Antibody Fv designs against an ASCH domain-containing protein

The target is an ASCH domain-containing protein: MKYKVGDVVLVETFAGPKVHVRLKKRILKPKNGWGADGWDAQLIYKKEVDTLRKNGVPYKKDTKPVVFVFDWHIIKRKR

The starting Fv, with heavy chain (HC) and light chain (LC) each numbered sequentially: VH: EVQLQESGPSLVKPSQTLSLTCSVTGVSITDDLWNWIRKFPGNKFEYMGYIDYNGIAQYNPSLKSRISFTRDTSKNQFYLKLNSVTTEDTATYYCAIGDFAIWGAGTTVTVSS VL: DVVMTQSPVSLPVSLGDQASISCRSSQSLESSDGKALLHWFLQKPGQSPKLLIYKVSNRVSGVPDRFSGSGSGTDFTFKISRVEAEDLGVYFCFQTRRPRWTFGGGTKLEIK

This is the structural model for those sequences.
């Protein structure tokens, strides 16, 4: 576990574009649950949100939603 | 015991909207991610997307923004709508829990005039 | 998109035989947490898909130890040490490493 709350990371998205998110809350799979390890993370840049919307992700205009990001889709910390 | 069950129409006409429900028992839908998958004739699976812990959907772009997922946490259900269907959308539709350990039995949808 | 290629398409066996199924990916499925994100499931006619193996080699609870998985990178193998009648059906590999998660084309395990 090499990331922490507040880190800005580059992530792969299901829609295709790579985007930057700020990590907000760690989500750990319960021992007896079927969830996935990752983060609730907030989209940061309006241009990236707009690009995701153009690729069919149903974000409301002018919002920066909190989304779930899988651990294995995190590429790197922003420098 | 966690169980998932798909429901909806078995026949939909071209250009209409396909609406499906996944009913979940044994766990709150707010405690996991929830997937939609379909299997075409010929044993070809296509992953359609998921709705996350925050109710935010992520879709396979191959569906060209025709698709939407929603959920109703009070009914413990999540939903698929697929607009403007064609015969190419004929498939068995499945819902599955976030790590794919548990799937519904599937519901077969035929798109035909 | 990552292309998943399974072989063979059909695998006729006698009960008690070993069965071996190959899955190849067009890109590496390795993850930073140690194992490739390559999974195996079975679908019998008229039944829901059943996950058997996750992350290459981890058996789901209740799956018999005659089922095993191995491989790394882009090459993965699923084996049944002694086929039983209840094992018949179509086996699929599935990757969750790269977005737009993709399935193999399936391998039908059937009696000779």

All structures and binding effects here are computed predictions, not measurements.

The first design combines HC Y53P and LC T96D. HC Y53 rests against target I27 and F68, and the LC T96 backbone hydrogen-bonds to target W72. When both enter the starting Fv, predicted binding is essentially unchanged, so the start remains the working design. Proline keeps only the F68 contact and aspartate grazes W72, which suggests that neither original side chain is essential here.

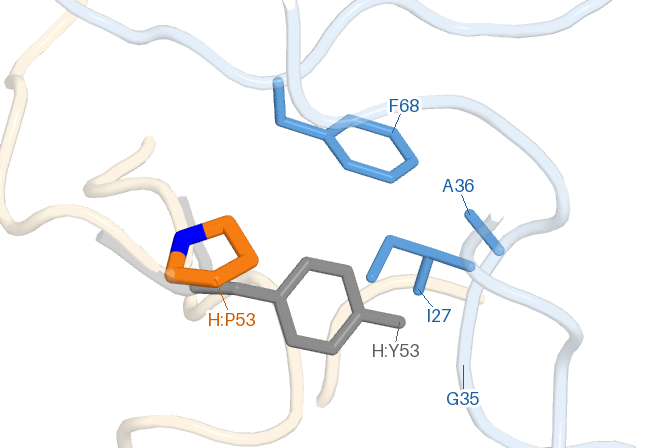
HC Y53P, with the old side chain gray, the new one orange, and target I27, G35, A36 and F68 blue. The close-ups each come from a single predicted structure, whose polar contacts are dashed; a bond that most other predictions lack is treated as absent in the text.

HC D32V and HC L33I alter neighbors: D32 has no stable contact, while L33 lies against target F68 and F70. After these mutations, the model shows a large loss in affinity. The Fv cannot be placed reliably, so there are no contacts to explain it.

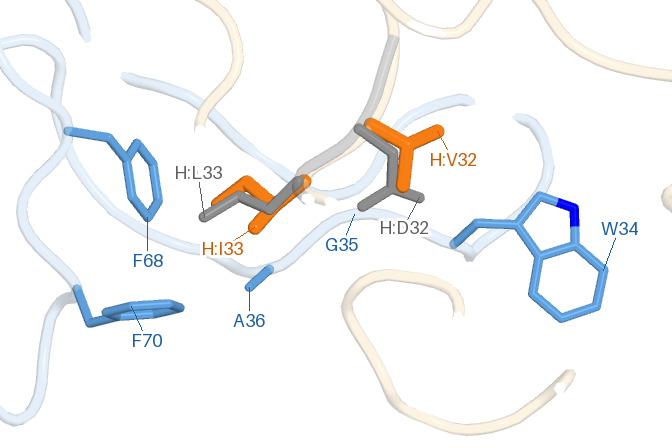
HC L33I and D32V near target W34, F68 and F70.

HC D52K, HC A57F and LC R97I come next. D52 and R97 hydrogen-bond to the target backbone at F68 and W72 respectively, and A57 brushes target V57 and P58. If tested, this design is expected to come out far behind the working design. No dependable complex emerges; losing both side-chain hydrogen bonds is one possible cause.

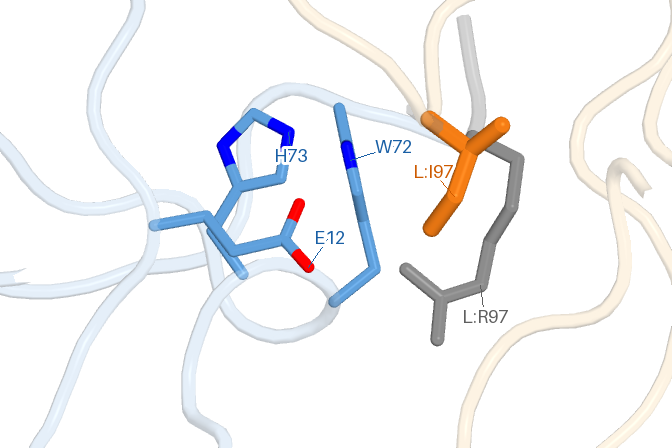
LC R97I beside target E12, W72 and H73.

HC N54Y, HC I56H and LC R98K change residues that respectively hydrogen-bond to target D40, pack against target V67 and form a salt bridge with target E12. Grafting them onto the working design loosens its predicted grip. The D40 and E12 interactions survive, but histidine trades V67 for target Y59 and the V66 backbone, and HC D99 leaves target W34. The lost packing may outweigh the gains.

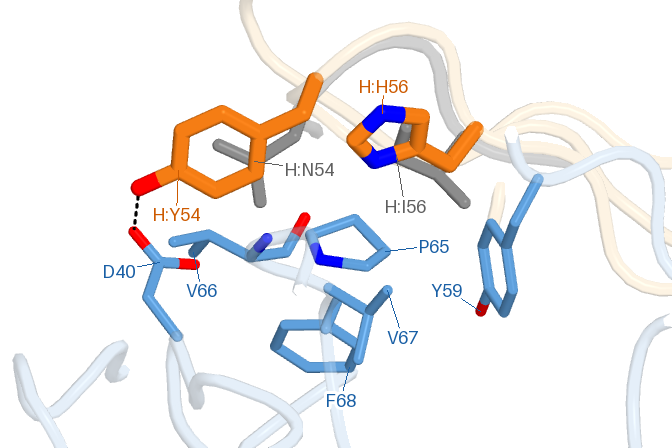
HC N54Y and I56H with target D40, Y59, V66 and V67.

HC Q58I, G98V and I102L are tried together. Q58 touches target F14 and hydrogen-bonds to target Y59, G98 skims target W34, and I102 has no steady partner. This variant is predicted to bind much worse. Its placement is uncertain, though isoleucine cannot make glutamine's hydrogen bond and valine may crowd the loop.

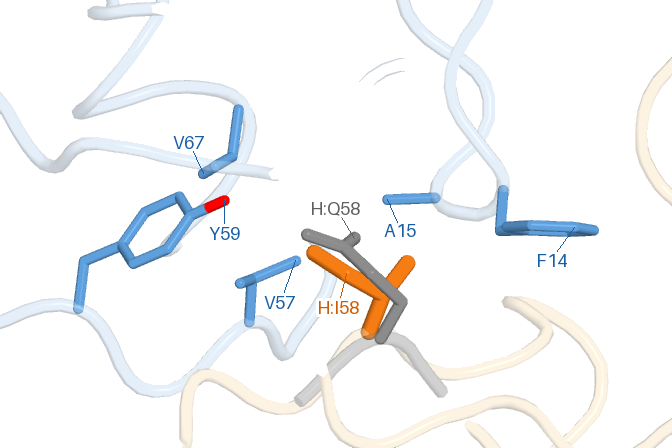
HC Q58I near target F14, V57 and Y59.

HC D32G and LC R97N replace an aspartate without stable contacts and the arginine bonded to the target W72 backbone. When they are introduced, predicted binding is greatly weakened. The model settles on no clear binding arrangement, leaving the cause open.

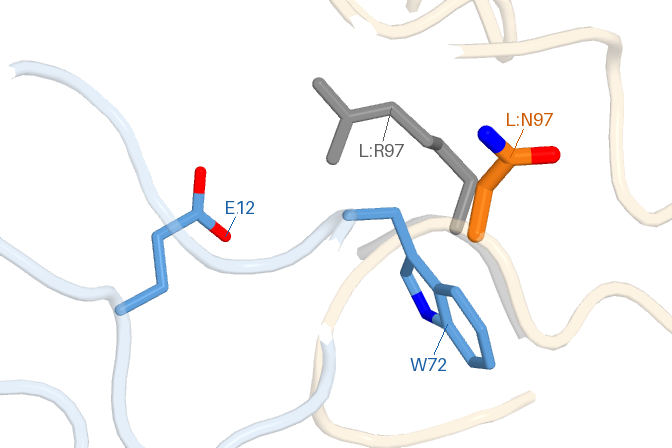
LC R97N with target E12 and W72.

LC L37A and LC R98Y replace a leucine against target W72 and the arginine paired with target E12. After these mutations, the Fv shows a gain in predicted affinity and becomes the working design. Alanine still touches W72, and tyrosine packs against E12. LC S31 now reaches W72, while LC S32 and HC N54 bond to the target backbone at I74 and V66, although LC R97 loses its bond. A smaller residue at LC 37 may let its loop settle closer, but neither mutation is tested alone.

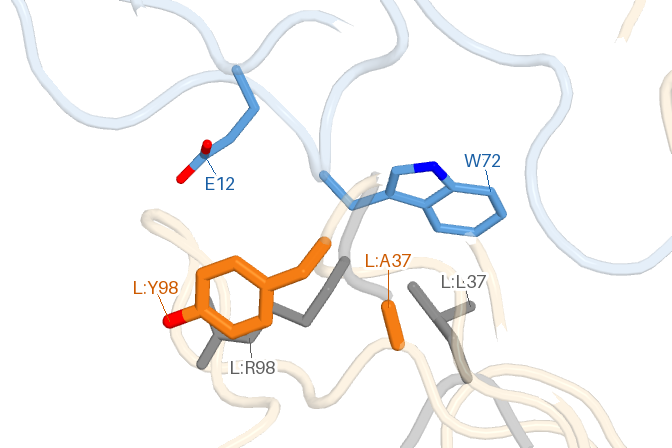
LC R98Y and L37A beside target E12 and W72.

HC D52S, LC F94V and LC P99D follow. D52 bonds to the target F68 backbone, F94 touches target W34, and P99 nestles among target E12, T13, F14 and H73. This design should, by prediction, fall far behind the working design. It has no reliable modelled position; an aspartate beside acidic E12 could plausibly contribute.

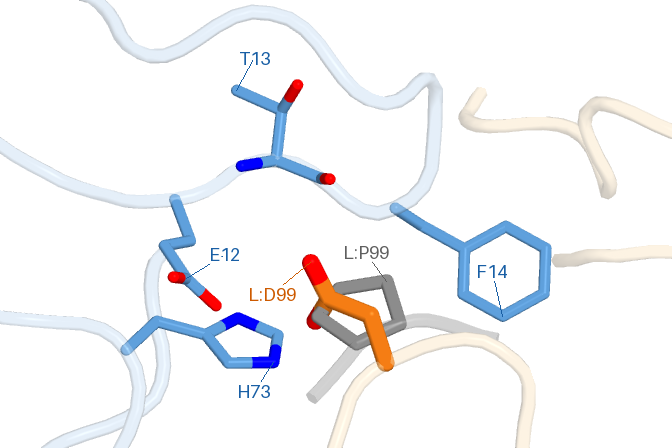
LC P99D among target E12, T13, F14 and H73.

The next design carries HC Y59H, LC A37L and LC H39F. HC Y59 grazes target F14, A37 touches target W72, and H39 contacts both target W34 and W72. Adding these mutations weakens the modelled grip. HC H59 reaches target G56 and P58, but F39 holds neither tryptophan, and the recently gained LC S31, LC S32 and HC N54 contacts disappear. Those losses probably dominate.

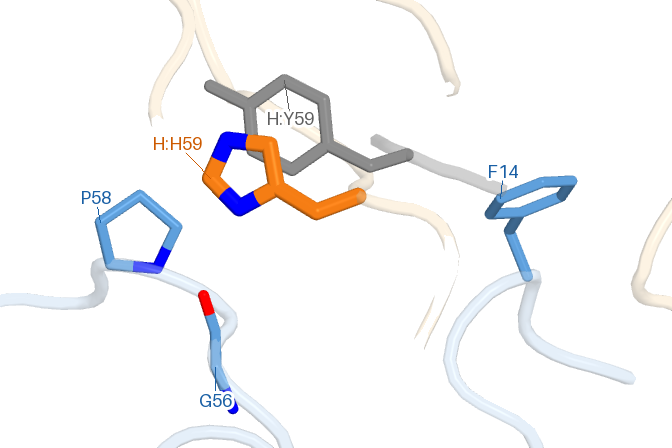
HC Y59H near target F14, G56 and P58.

HC Y50R and LC T96I alter a ring lying against target F14 and F70 and a threonine touching target W34 and W72. The variant is expected to bind far worse. Isoleucine keeps the backbone bonds to target W72 and H73, but arginine scarcely reaches the target, and LC W101 loses F14. A charged side chain probably suits this aromatic patch poorly.

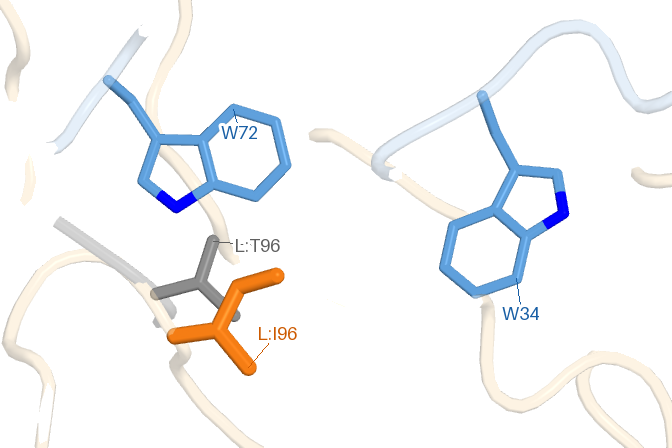
LC T96I with target W34 and W72.

HC L33W, HC N54P and LC S32R come together. L33 touches target F68, N54 bonds to target D40 and V66, and S32 bonds to target K2 and I74. When they enter the working design, computed binding drops sharply. The Fv shifts, with tryptophan against target A36 and F70. Proline loses the hydrogen bonds and arginine puts positive charge near K2, so all three may contribute.

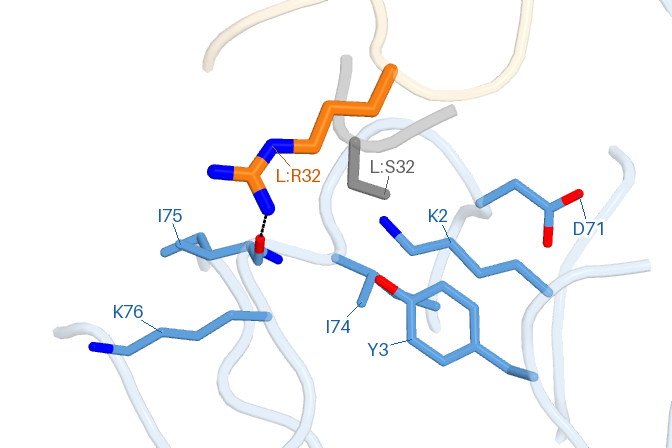
LC S32R near target K2, D71 and I74.

HC Y53L, HC D99S and LC Y54E are next. Y53 contacts target I27 and F68, D99 meets target G33 and W34, and LC Y54 also leans on W34. After the mutations, predicted affinity falls. Leucine keeps only F68, serine touches target W34 and G35, and glutamate pairs with target K29. That salt bridge apparently cannot repay the packing lost here and elsewhere.

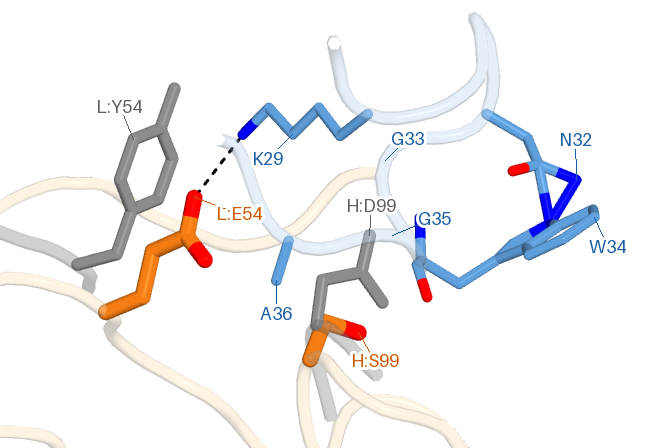
HC D99S and LC Y54E with target K29, G33, W34 and G35.

HC D32E, HC N54R and LC Y98F change the current partners of target K29, of target D40 and V66, and of target E12, respectively. If tested, this design is expected to trail the working design. Arginine forms a salt bridge with D40, but glutamate and phenylalanine hardly reach their partners. HC D52 and I56 also lose packing, perhaps because arginine disturbs their loop.

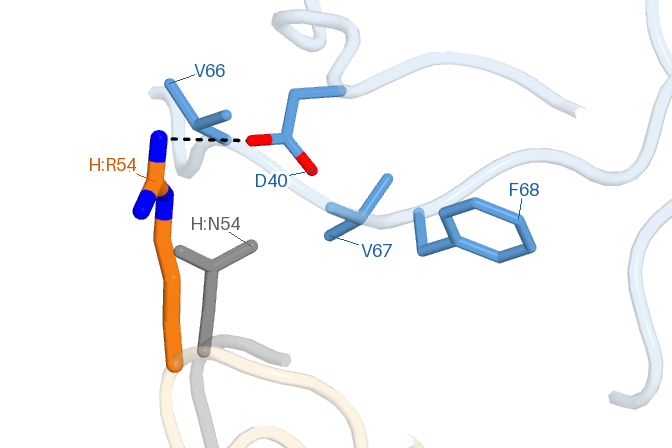
HC N54R beside target D40, V66, V67 and F68.

LC S32F and LC T96Y put rings in place of a serine bonded to target K2 and I74 and a threonine contacting target W34, W72 and H73. Grafting them on loosens the predicted hold. Phenylalanine makes only glancing contacts, and tyrosine retains W72 alone. The lost hydrogen bonds may matter more than the contacts gained by the HC.

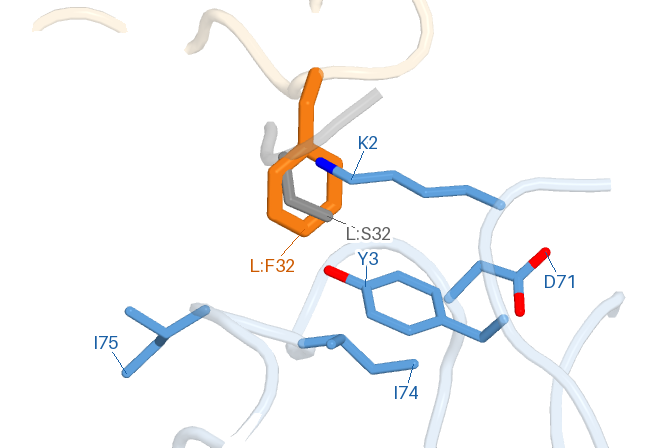
LC S32F near target K2, Y3, D71 and I74.

LC A37M, T96L and R100P follow. A37 touches target W72, T96 packs against target W34 and W72, and R100 has no lasting contact. This variant is predicted to bind better and becomes the working design. Methionine lies against W72, leucine keeps the backbone bonds to target W72 and H73, proline brushes target F14, and LC R97 regains its bond. Proline may stiffen the loop usefully, though the contacts single out no cause.

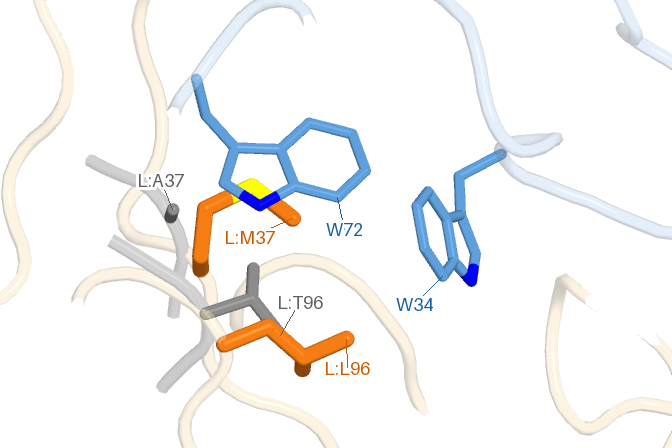
LC T96L and A37M with target W34 and W72.

HC F100V, HC A101P and LC N58T change positions of which only F100 reaches the target, grazing its W34. When they are introduced, predicted binding improves, and all three are carried forward. Valine and threonine make no steady contact, but proline packs against W34. HC D99 exchanges its W34 packing for target W72 and a backbone bond with target G35, suggesting a better-fitting loop.

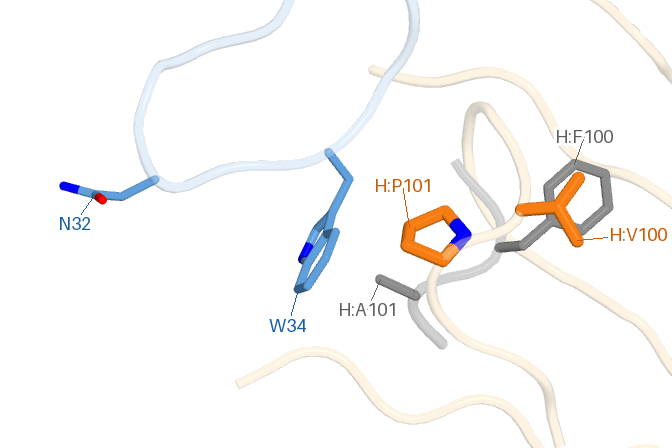
HC A101P and F100V near target N32 and W34.

HC D32G is now paired with HC L33N. Here D32 touches target W34 and bonds to the target G35 backbone, while L33 meets target A36, F68 and F70. After these mutations, the Fv shows a large loss in computed affinity. Glycine has no stable contact, asparagine keeps F68 and F70, and HC D99 loses its links to target K29 and G35. A looser loop and a polar group against aromatic rings are both plausible causes.

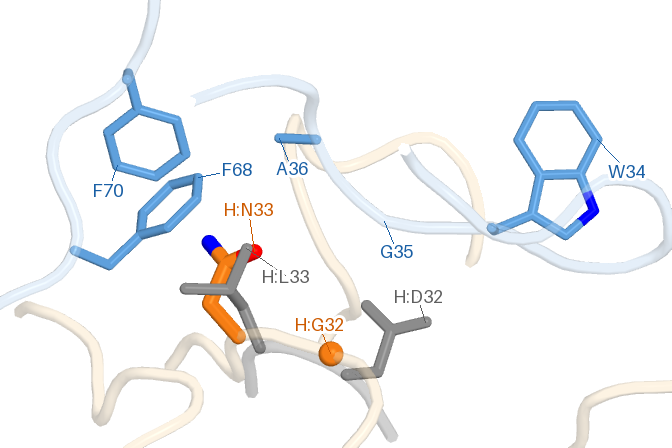
HC L33N and D32G with target W34, G35, F68 and F70.

HC Y53P, LC M37G and LC W101F are combined. Y53 contacts target I27, A36 and F68, M37 touches target W72, and W101 packs against target F14, F70 and H73, hydrogen-bonding to the histidine. This design is expected to come out far behind the working design. Proline and glycine make only faint contact, and phenylalanine keeps the packing without the bond. Y53P was tolerated earlier, which points toward the LC mutations, although Y53 then lacked its bond to A36.

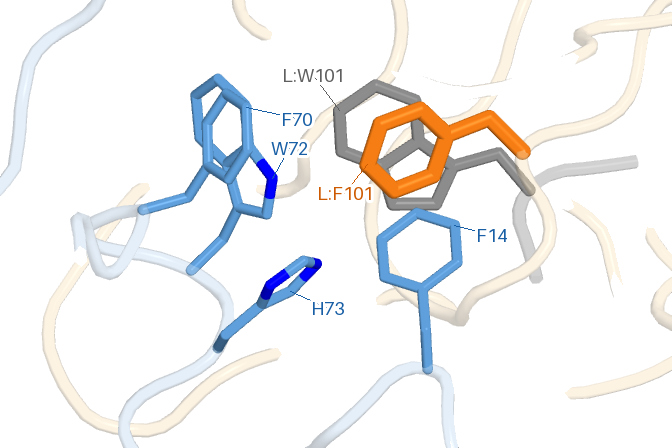
LC W101F among target F14, F70, W72 and H73.

The best design overall, predicted to bind far better than the start, carries HC F100V and A101P with LC L37M, N58T, T96L, R98Y and R100P: VH: EVQLQESGPSLVKPSQTLSLTCSVTGVSITDDLWNWIRKFPGNKFEYMGYIDYNGIAQYNPSLKSRISFTRDTSKNQFYLKLNSVTTEDTATYYCAIGDVPIWGAGTTVTVSS VL: DVVMTQSPVSLPVSLGDQASISCRSSQSLESSDGKAMLHWFLQKPGQSPKLLIYKVSTRVSGVPDRFSGSGSGTDFTFKISRVEAEDLGVYFCFQLRYPPWTFGGGTKLEIK

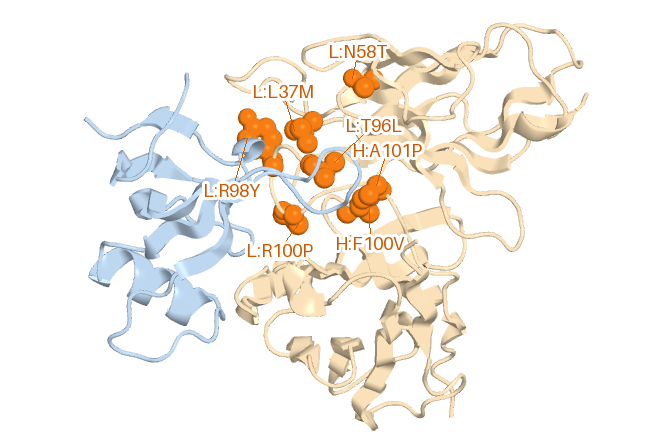
The final complex, with the target pale blue, the Fv pale orange, and side chains that differ from the start as orange spheres.

The predictions favor a binder that covers the target's aromatic residues with nonpolar or aromatic side chains. HC L33, HC Y50, LC P99 and LC W101 cover target F14, F68, F70 and H73; LC M37 and L96 meet target W72; and HC P101 and its neighbors surround target W34. Polar HC residues anchor this packing: D32 and D52 bond to the target backbone, while N54, Q58 and D99 pair with target D40, Y59 and K29. Tyrosine at LC 98 serves against target E12 without a salt bridge.

The predictions disfavor designs that put charge at HC 50 or LC 99, add bulk at LC 32, replace HC D32, D52 or N54, or gain a salt bridge at the expense of packing. Because every design changes several residues, these preferences for single positions remain inferences.